Scientist: The surface this antibody Fv covers is mostly helical, with some strand and loop alongside, and it belongs to a bacterial ABM domain-containing protein.

The target sequence is: MECFIFARFHARRGNESAVARALLEVVAPSREEPGCLSIHAFRSTRDPQLFYIHSRWKDEAAFENHAGLPHTVRFVGRVETLIDHPLEVTRAERIG

The starting Fv is: VH: EVQLVESGGGLVQPGGSLRLSCAASGFTLSKYRISWVRQAPGKGLEWVASIKGSVGNTDYADSVKGRFTISADTSKNTAYLQMNSLRAEDTAVYYCARDAELSYRLELWGQGTLVTVSS VL: DIQMTQSPSSLSASVGDRVTITCRASQDDEGFVAWYQQKPGKAPKLLIYSNSRLQSGVPSRFSGSGSGTDFTLTISSLQPEDFATYYCQQFYNRRFTFGQGTKVEIK

This is the structural model for those sequences.
Amino acid sequence: MECFIFARFHARRGNESAVARALLEVVAPSREEPGCLSIHAFRSTRDPQLFYIHSRWKDEAAFENHAGLPHTVRFVGRVETLIDHPLEVTRAERIG
Amino acid sequence: EVQLVESGGGLVQPGGSLRLSCAASGFTLSKYRISWVRQAPGKGLEWVASIKGSVGNTDYADSVKGRFTISADTSKNTAYLQMNSLRAEDTAVYYCARDAELSYRLELWGQGTLVTVSS
Amino acid sequence: DIQMTQSPSSLSASVGDRVTITCRASQDDEGFVAWYQQKPGKAPKLLIYSNSRLQSGVPSRFSGSGSGTDFTLTISSLQPEDFATYYCQQFYNRRFTFGQGTKVEIK
């Protein structure tokens, strides 16, 4: 039912602040979507180049709607210019 | 290997119907968005329709909405384009293509199947 | 909706030439463009995504640039296998939109 998304971003050296800004810029409008239950951005405490988004969605259709929205499309394009590893997005279900 | 293979094209009269198939191999179709893109003879590329695998979210170009239906059968790892009320301007090579989640570019294409709508 | 307009519609060039193709979006959605190559009788092939990122396996003579409404594909030294038609593409409002194409021909 609920859809959980784990996204992982590895910033190219020197782009850490730009990635952080891009994450904050997408999180705010995403949180306002009716189908978004929660969304937060994270930076690794041990690796300053490593960032994450964890989000919860009402269902898979809500996430698919999110994926098509302008703020999401813009964010992905921007962050892809800033990272040195492919963007990794994993869908998950809660097991605990 | 990872590939898409279209089939089902052919000659049909105006007002007729055809169903195109897009068989995926080497990957799980439901993890991707599958799109149909057509190209009329001597013309450019025109996006027609998209489906996100098992979720069933669909989008259509205005030129085909109400006449074409995109669908997927995850058990057969195949997407379909049902084309009804065909018109001469639907004559084209029809490609299926995929994009990964959150990528917005078509990274893998099939070879295409020709649809000719003619009296 | 966004329309993508390419220029020129066609061009003639010689092997070794620097070729530049332009794609203009009808409005600035802060979007990102992909570029495709298509040879006669073949499916399109992705070359560039996110304006400037080179797809795996694509020669480095291909490059992309641009932002806002104006985007450019450049071939730094044209090779015989590069005579083809090139398309730009953007994704906006759940739709893939292609430019009308630019045919690169032998001079």

How do they meet?

Colleague: All the structures and changes in binding here come from computation, with no measurement to confirm them. Numbering runs sequentially along each chain, and binder residues carry VH or VL. VH lies over target E60, F63, E64 and A67, reaching V89 and R91 on the strand. VL covers target R74, G77 and R78, and both chains meet target V73 and E80. Each variant is made from, and compared with, the best design so far, the parent sequence.

Scientist: What happens with VH S103→R and VL D29→N?

Colleague: The pair is predicted to be neutral. VH S103 has no lasting contact, whereas arginine forms a salt bridge with target E80 and a hydrogen bond to the target L87 backbone. VL position 29 grazes target R74 either way. The new bonds bring no evident gain, perhaps because VH R105 already pairs with that glutamate, and the parent sequence stays.

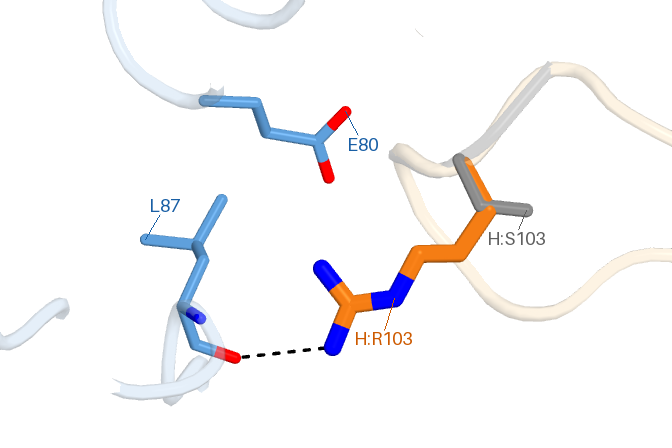
VH S103→R is shown with the old side chain in gray, the new one in orange, and target E80 and L87 in blue. Only one of the repeated predictions is pictured each time, with dashes for its possible hydrogen bonds; the discussion ignores those that don't recur across predictions.

Scientist: And VH L102→Y with VH R105→F?

Colleague: That variant scores far below the parent sequence and is dropped. Tyrosine keeps the leucine's contacts with target F63, A67 and V89 and adds V76. Phenylalanine, however, cannot replace the arginine's salt bridge to target E80, and VL S50 loses its hydrogen bond there too. Leaving that carboxylate with fewer partners is a plausible cost, though the bulkier tyrosine may contribute.

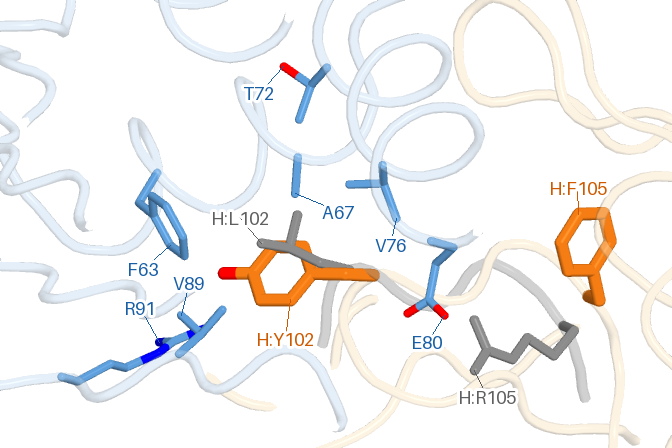
VH L102→Y and VH R105→F appear with target residues including F63, A67, V76, E80 and V89.

Scientist: How about VH R105→Y, VL R53→N and VL F91→M together?

Colleague: They are predicted to be strongly deleterious. In the parent sequence, VH R105 pairs with target E80, VL R53 sits near the like charge of target R12, and VL F91 rests against target V73. The variant cannot be placed reliably on the target, so there are no new contacts to explain the result.

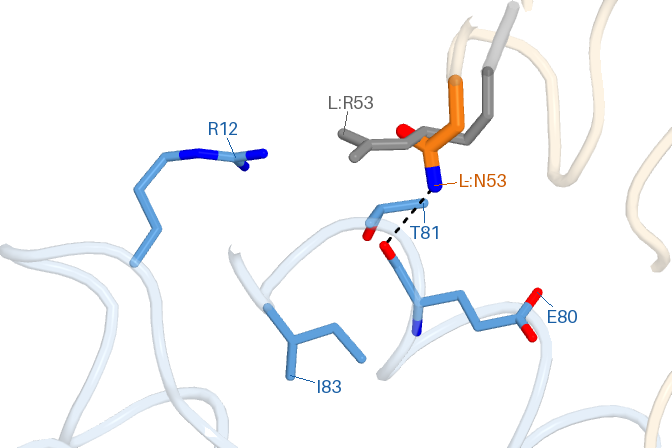
VL R53→N is drawn with target R12, E80, T81 and I83.

Scientist: What does VH K52→R do alongside VL D29→N?

Colleague: The variant scores about level, so neither is kept. Arginine still lies against target E64 and near the positive R91, but lacks the lysine's salt bridge to that glutamate. VL N29 remains peripheral. New contacts from VL Y92 to target P70 and VL R94 to target G68 may compensate, or the bridge may matter little.

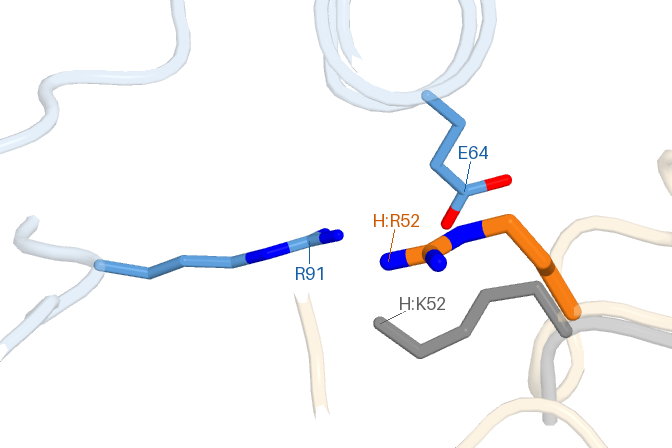
VH K52→R is shown beside target E64 and R91.

Scientist: And VH E101→G with VL R53→K?

Colleague: The prediction is neutral, leaving the parent sequence in place. Glycine gives up contact with target F63 and a salt bridge to R91, but also removes a negative charge near target E64, so the effects may cancel. The lysine remains near target R12. Hydrogen bonds also appear from VH S54 to target E60 and VL R94 to target N65.

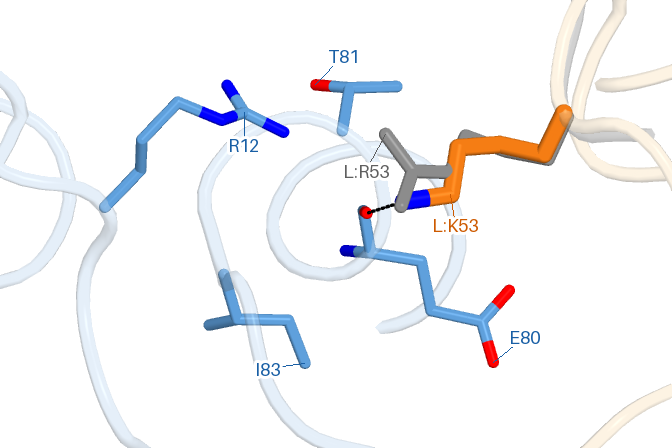
VL R53→K appears with target R12, E80, T81 and I83.

Scientist: What about N57→S, S103→R and L106→F, all in VH?

Colleague: This variant is superior by the score and becomes the parent sequence. The contacts do little to explain why. The serine only brushes target E64, the arginine now just skims target E80 and L87, and VH position 106 has no persistent contact before or after. Elsewhere, VL R53 gains a hydrogen bond to the target I83 backbone, while VH Y104 loses its packing against target A67. No single substitution can take the credit.

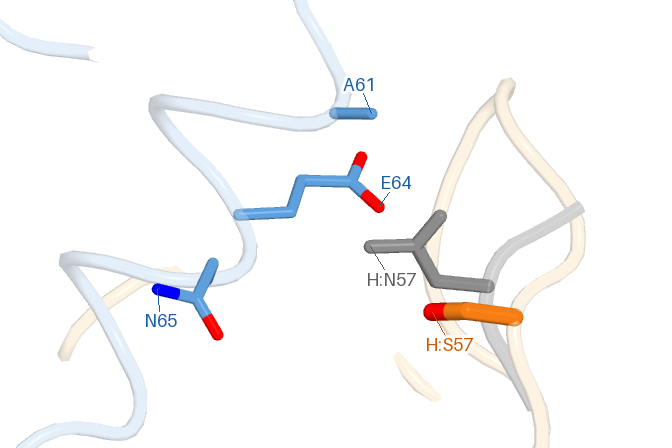
VH N57→S is drawn near target A61, E64 and N65.

Scientist: How do VH V55→K, VH Y104→F and VL R53→K fare?

Colleague: Together they score far below the new parent sequence. VH K55 loses the valine's fit against target E60, A61 and E64, despite a charge that might seem to suit that patch. Phenylalanine still meets target V73 and V76, but has no hydroxyl to bond to the A67 backbone. VL K53 gives up hydrogen bonds to the backbone of target E80 and I83. Any of these losses could matter.

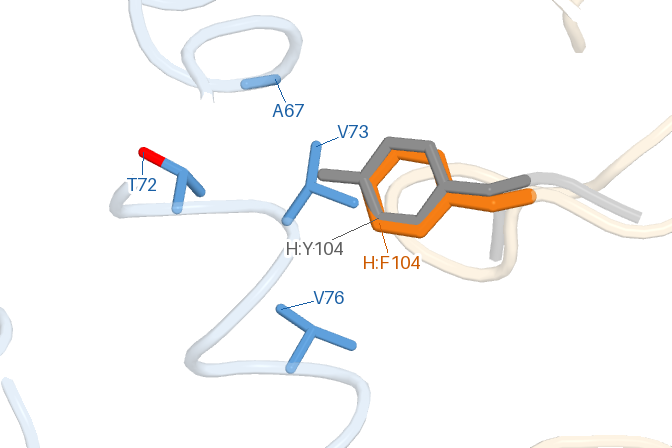
VH Y104→F is shown with target A67, T72, V73 and V76.

Scientist: And VL G31→M with VL R95→K?

Colleague: They are predicted to be beneficial, and both are carried forward. Where glycine offers no side chain, methionine reaches from CDR-L1 to target P70, V73 and R74, while VL F32 loses its contact with that arginine. VL position 95 has no stable contact in either form. Covering the nonpolar proline and valine is a possible explanation, but the pair does not isolate it.

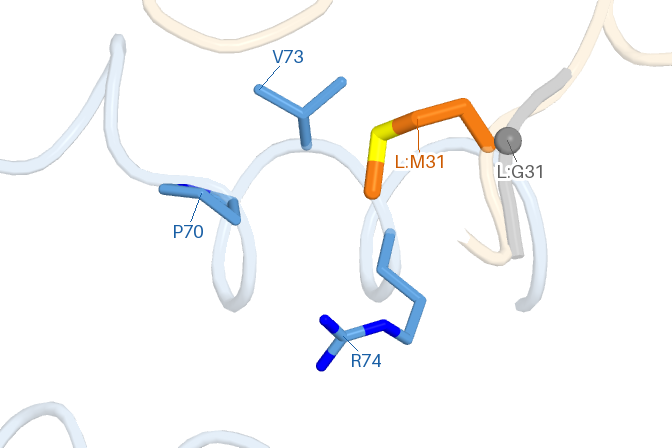
VL G31→M appears beside target P70, V73 and R74.

Scientist: What comes of VH E101→W and VL R94→T?

Colleague: The result is far inferior by the score. Tryptophan contacts target I5, E60, F63 and R91, but forfeits the glutamate's salt bridge. Threonine loses light contacts with target N65 and G68, and VH K52 no longer bonds to the target E64 backbone. Since the earlier glycine variant tolerates losing the same bridge, a large ring among charged residues may be the trouble, or the VL substitution may be.

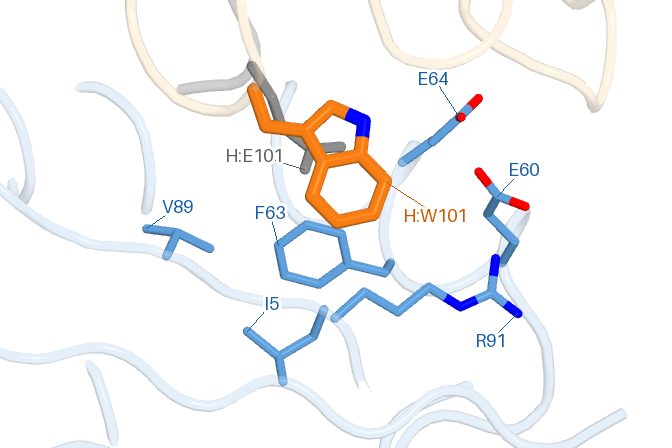
VH E101→W is drawn among target I5, E60, F63, E64, V89 and R91.

Scientist: And VH Y104→M with VL Y49→T?

Colleague: These are predicted to be strongly deleterious. Methionine touches target A67 but loses the tyrosine's backbone hydrogen bond there and its contacts with target V73 and V76. In the VL framework, the short threonine hardly reaches target E80, which the tyrosine lies against. Both substitutions remove broad aromatic surfaces from the helical face, which probably loosens the fit.

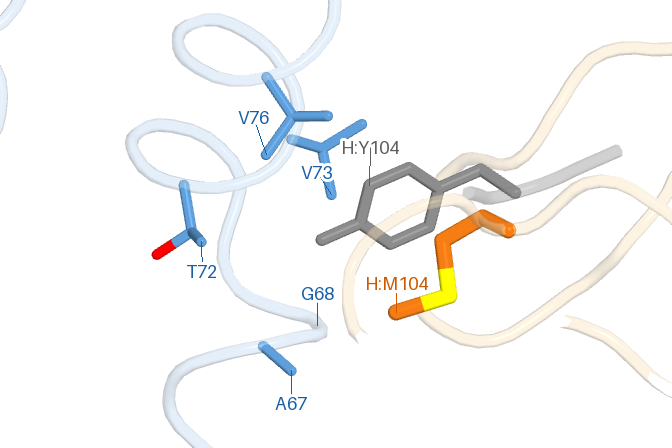
VH Y104→M is shown with target A67, G68, T72, V73 and V76.

Scientist: What about D29→N, M31→G and N51→T in VL?

Colleague: That combination scores about the same and is not adopted. Returning to glycine removes the contacts with target P70, V73 and R74. The other two positions stay marginal or out of contact, and VL R53 settles against target E80. Either the methionine is dispensable or the other changes offset its loss, which cautions against crediting it with the earlier gain.

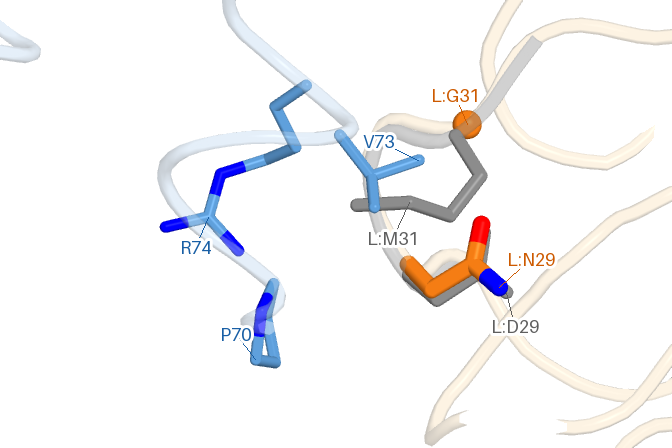
VL M31→G and VL D29→N appear with target P70, V73 and R74.

Scientist: How does VH S54→A with VL F32→R compare?

Colleague: It scores far below the parent sequence. Alanine cannot make the serine's hydrogen bond to target E60. Arginine keeps contact with target G77 and bonds to its backbone, but loses the phenylalanine's contact with target R78. A positive charge may also be unwelcome near target R74 and R78, though the two substitutions cannot be separated.

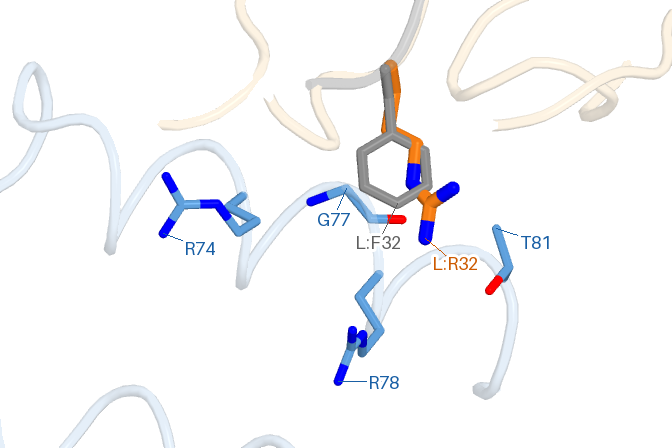
VL F32→R is drawn beside target R74, G77, R78 and T81.

Scientist: And VH E101→G combined with VH R105→Y?

Colleague: A strongly deleterious effect is predicted. The salt bridges these positions make to target R91 and E80 both disappear, and VH K52, V55 and L102 lose contacts too. VH R103 takes up a bridge to target E80 without rescuing the variant. Because the glycine appears earlier in a neutral pair, suspicion falls on losing VH R105, although the parent sequence differs.

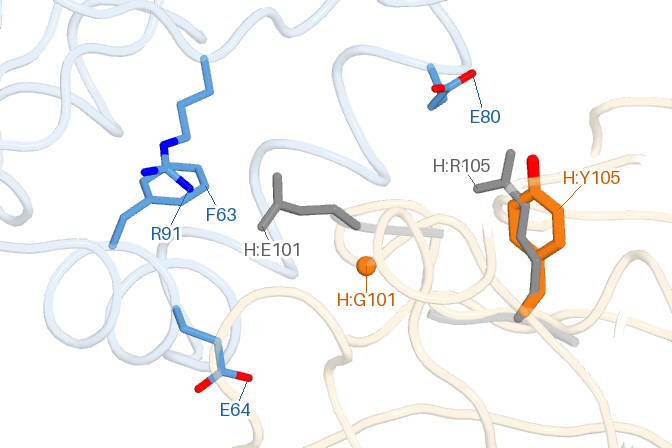
VH E101→G and VH R105→Y are shown with target F63, E64, E80 and R91.

Scientist: What if VH R105→Y comes with VH K52→Y?

Colleague: That variant is inferior by the score. VH Y52 leans on target E64 in place of the lysine's backbone hydrogen bond, and VH S57 gains a bond to the same residue. Target E80 loses its interactions with VH R105, VL Y49 and VL S50. VH R103 again supplies a salt bridge, apparently an incomplete replacement for that network.

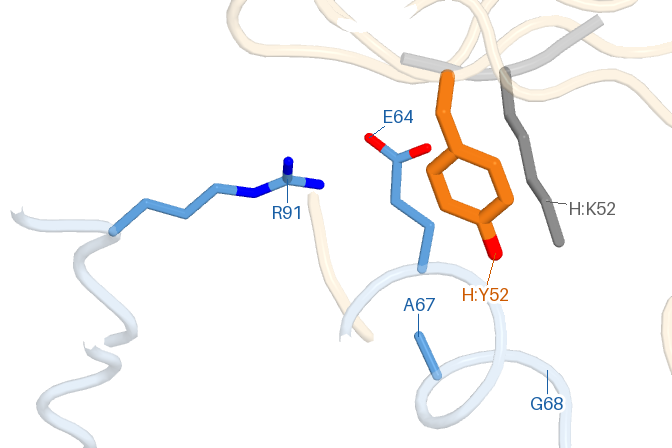
VH K52→Y appears near target E64, A67, G68 and R91.

Scientist: And VH S57→N with VH R105→S?

Colleague: They score far below the parent sequence. The restored asparagine only skims target A61, E64 and N65, while the short, uncharged serine loses the bridge to target E80. VL R53 forms one instead, but VL Y49 loses contact there, as does VH V55 with target E60. This suggests that where the positive charge comes from matters.

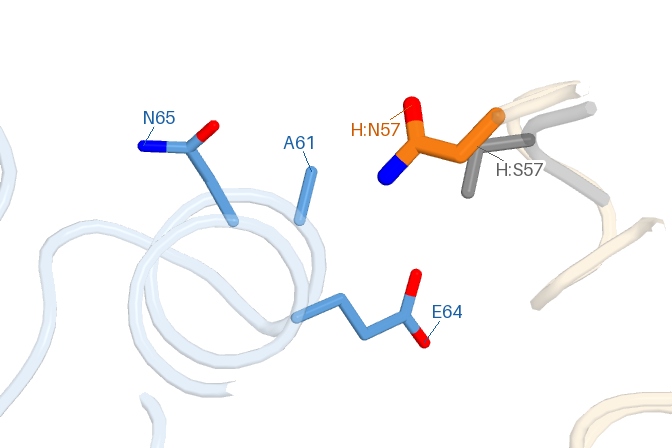
VH S57→N is drawn with target A61, E64 and N65.

Scientist: What do VL F32→Y and VL R53→H do?

Colleague: The pair is predicted to be deleterious, for no obvious local reason. Tyrosine keeps the contacts with target G77 and R78. Histidine keeps the bond to the target E80 backbone, touches T81 and avoids the like charge near R12. The cost may lie elsewhere: VL E30 switches its salt bridge from target R74 to R78, VL Y49 leaves target E80, and VH K52 loses its backbone bond to target E64.

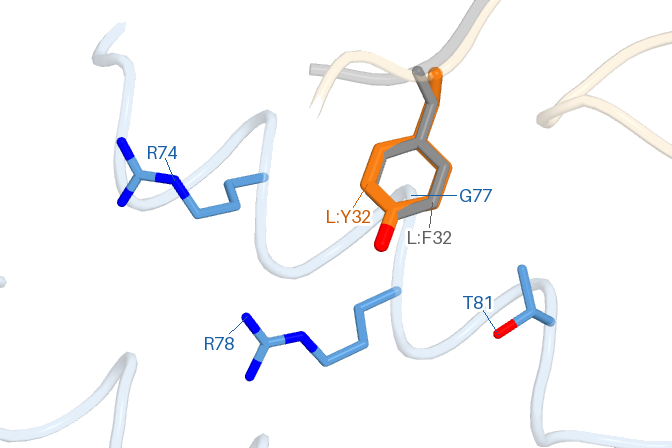
VL F32→Y is shown beside target R74, G77, R78 and T81.

Scientist: How about VL N51→T with VL Y92→M?

Colleague: This variant scores above the parent sequence and replaces it. In CDR-L3, methionine keeps the tyrosine's contact with target P70 and also reaches V73, so a flexible nonpolar chain may suit that patch. VL D29 gains a backbone hydrogen bond to target R74, and VL R53 rests against target E80. VL position 51 makes no lasting contact, though an indirect contribution remains possible.

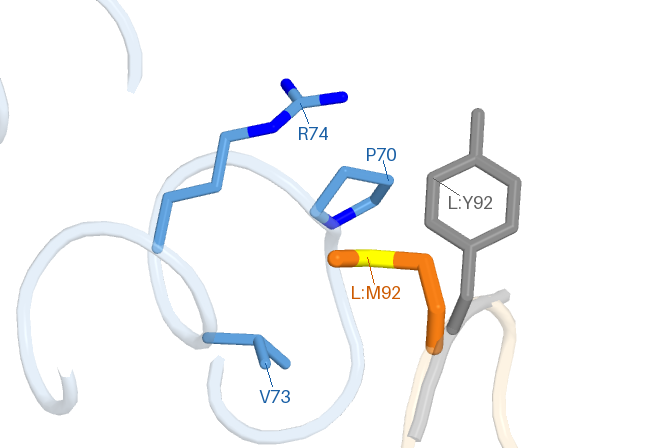
VL Y92→M appears with target P70, V73 and R74.

Scientist: Which design is best overall?

Colleague: That last variant, which scores far above the start and has a confidently predicted interface. It carries N57→S, S103→R and L106→F in VH, and G31→M, N51→T, Y92→M and R95→K in VL.

Its sequence is: VH: EVQLVESGGGLVQPGGSLRLSCAASGFTLSKYRISWVRQAPGKGLEWVASIKGSVGSTDYADSVKGRFTISADTSKNTAYLQMNSLRAEDTAVYYCARDAELRYRFELWGQGTLVTVSS VL: DIQMTQSPSSLSASVGDRVTITCRASQDDEMFVAWYQQKPGKAPKLLIYSTSRLQSGVPSRFSGSGSGTDFTLTISSLQPEDFATYYCQQFMNRKFTFGQGTKVEIK

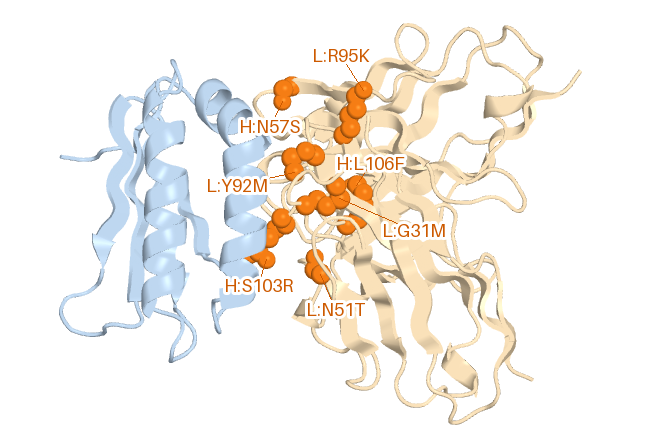
The final complex shows the target in pale blue and the binder in pale orange, with side chains that differ from the start as orange spheres.

Scientist: So what does this target want from a binder?

Colleague: With the caution that no substitution appears alone, the predictions most consistently favor arginine at VH 105, paired with target E80 and supported by VL Y49 and S50. Every variant replacing it scores lower, even when another arginine steps in. They also favor tyrosine at VH 104, whose ring covers target V73 and V76 while it bonds to the A67 backbone, with nonpolar VH L102 alongside.

Around that center, the favored design puts hydrophobic VL F91 and M92 over the patch formed by target P70 and V73, aromatic VL F32 against target G77 and R78, and acidic VL E30 opposite target R74. Near target E60, it keeps a small hydroxyl at VH S54 and a compact nonpolar side chain at VH V55. VH positions 52 and 101 show some tolerance, for arginine and glycine respectively. The predictions argue against combinations that put tryptophan at VH 101, add positive charge at VH 55 or VL 32, or give up the central arginine or tyrosine for extra contacts elsewhere.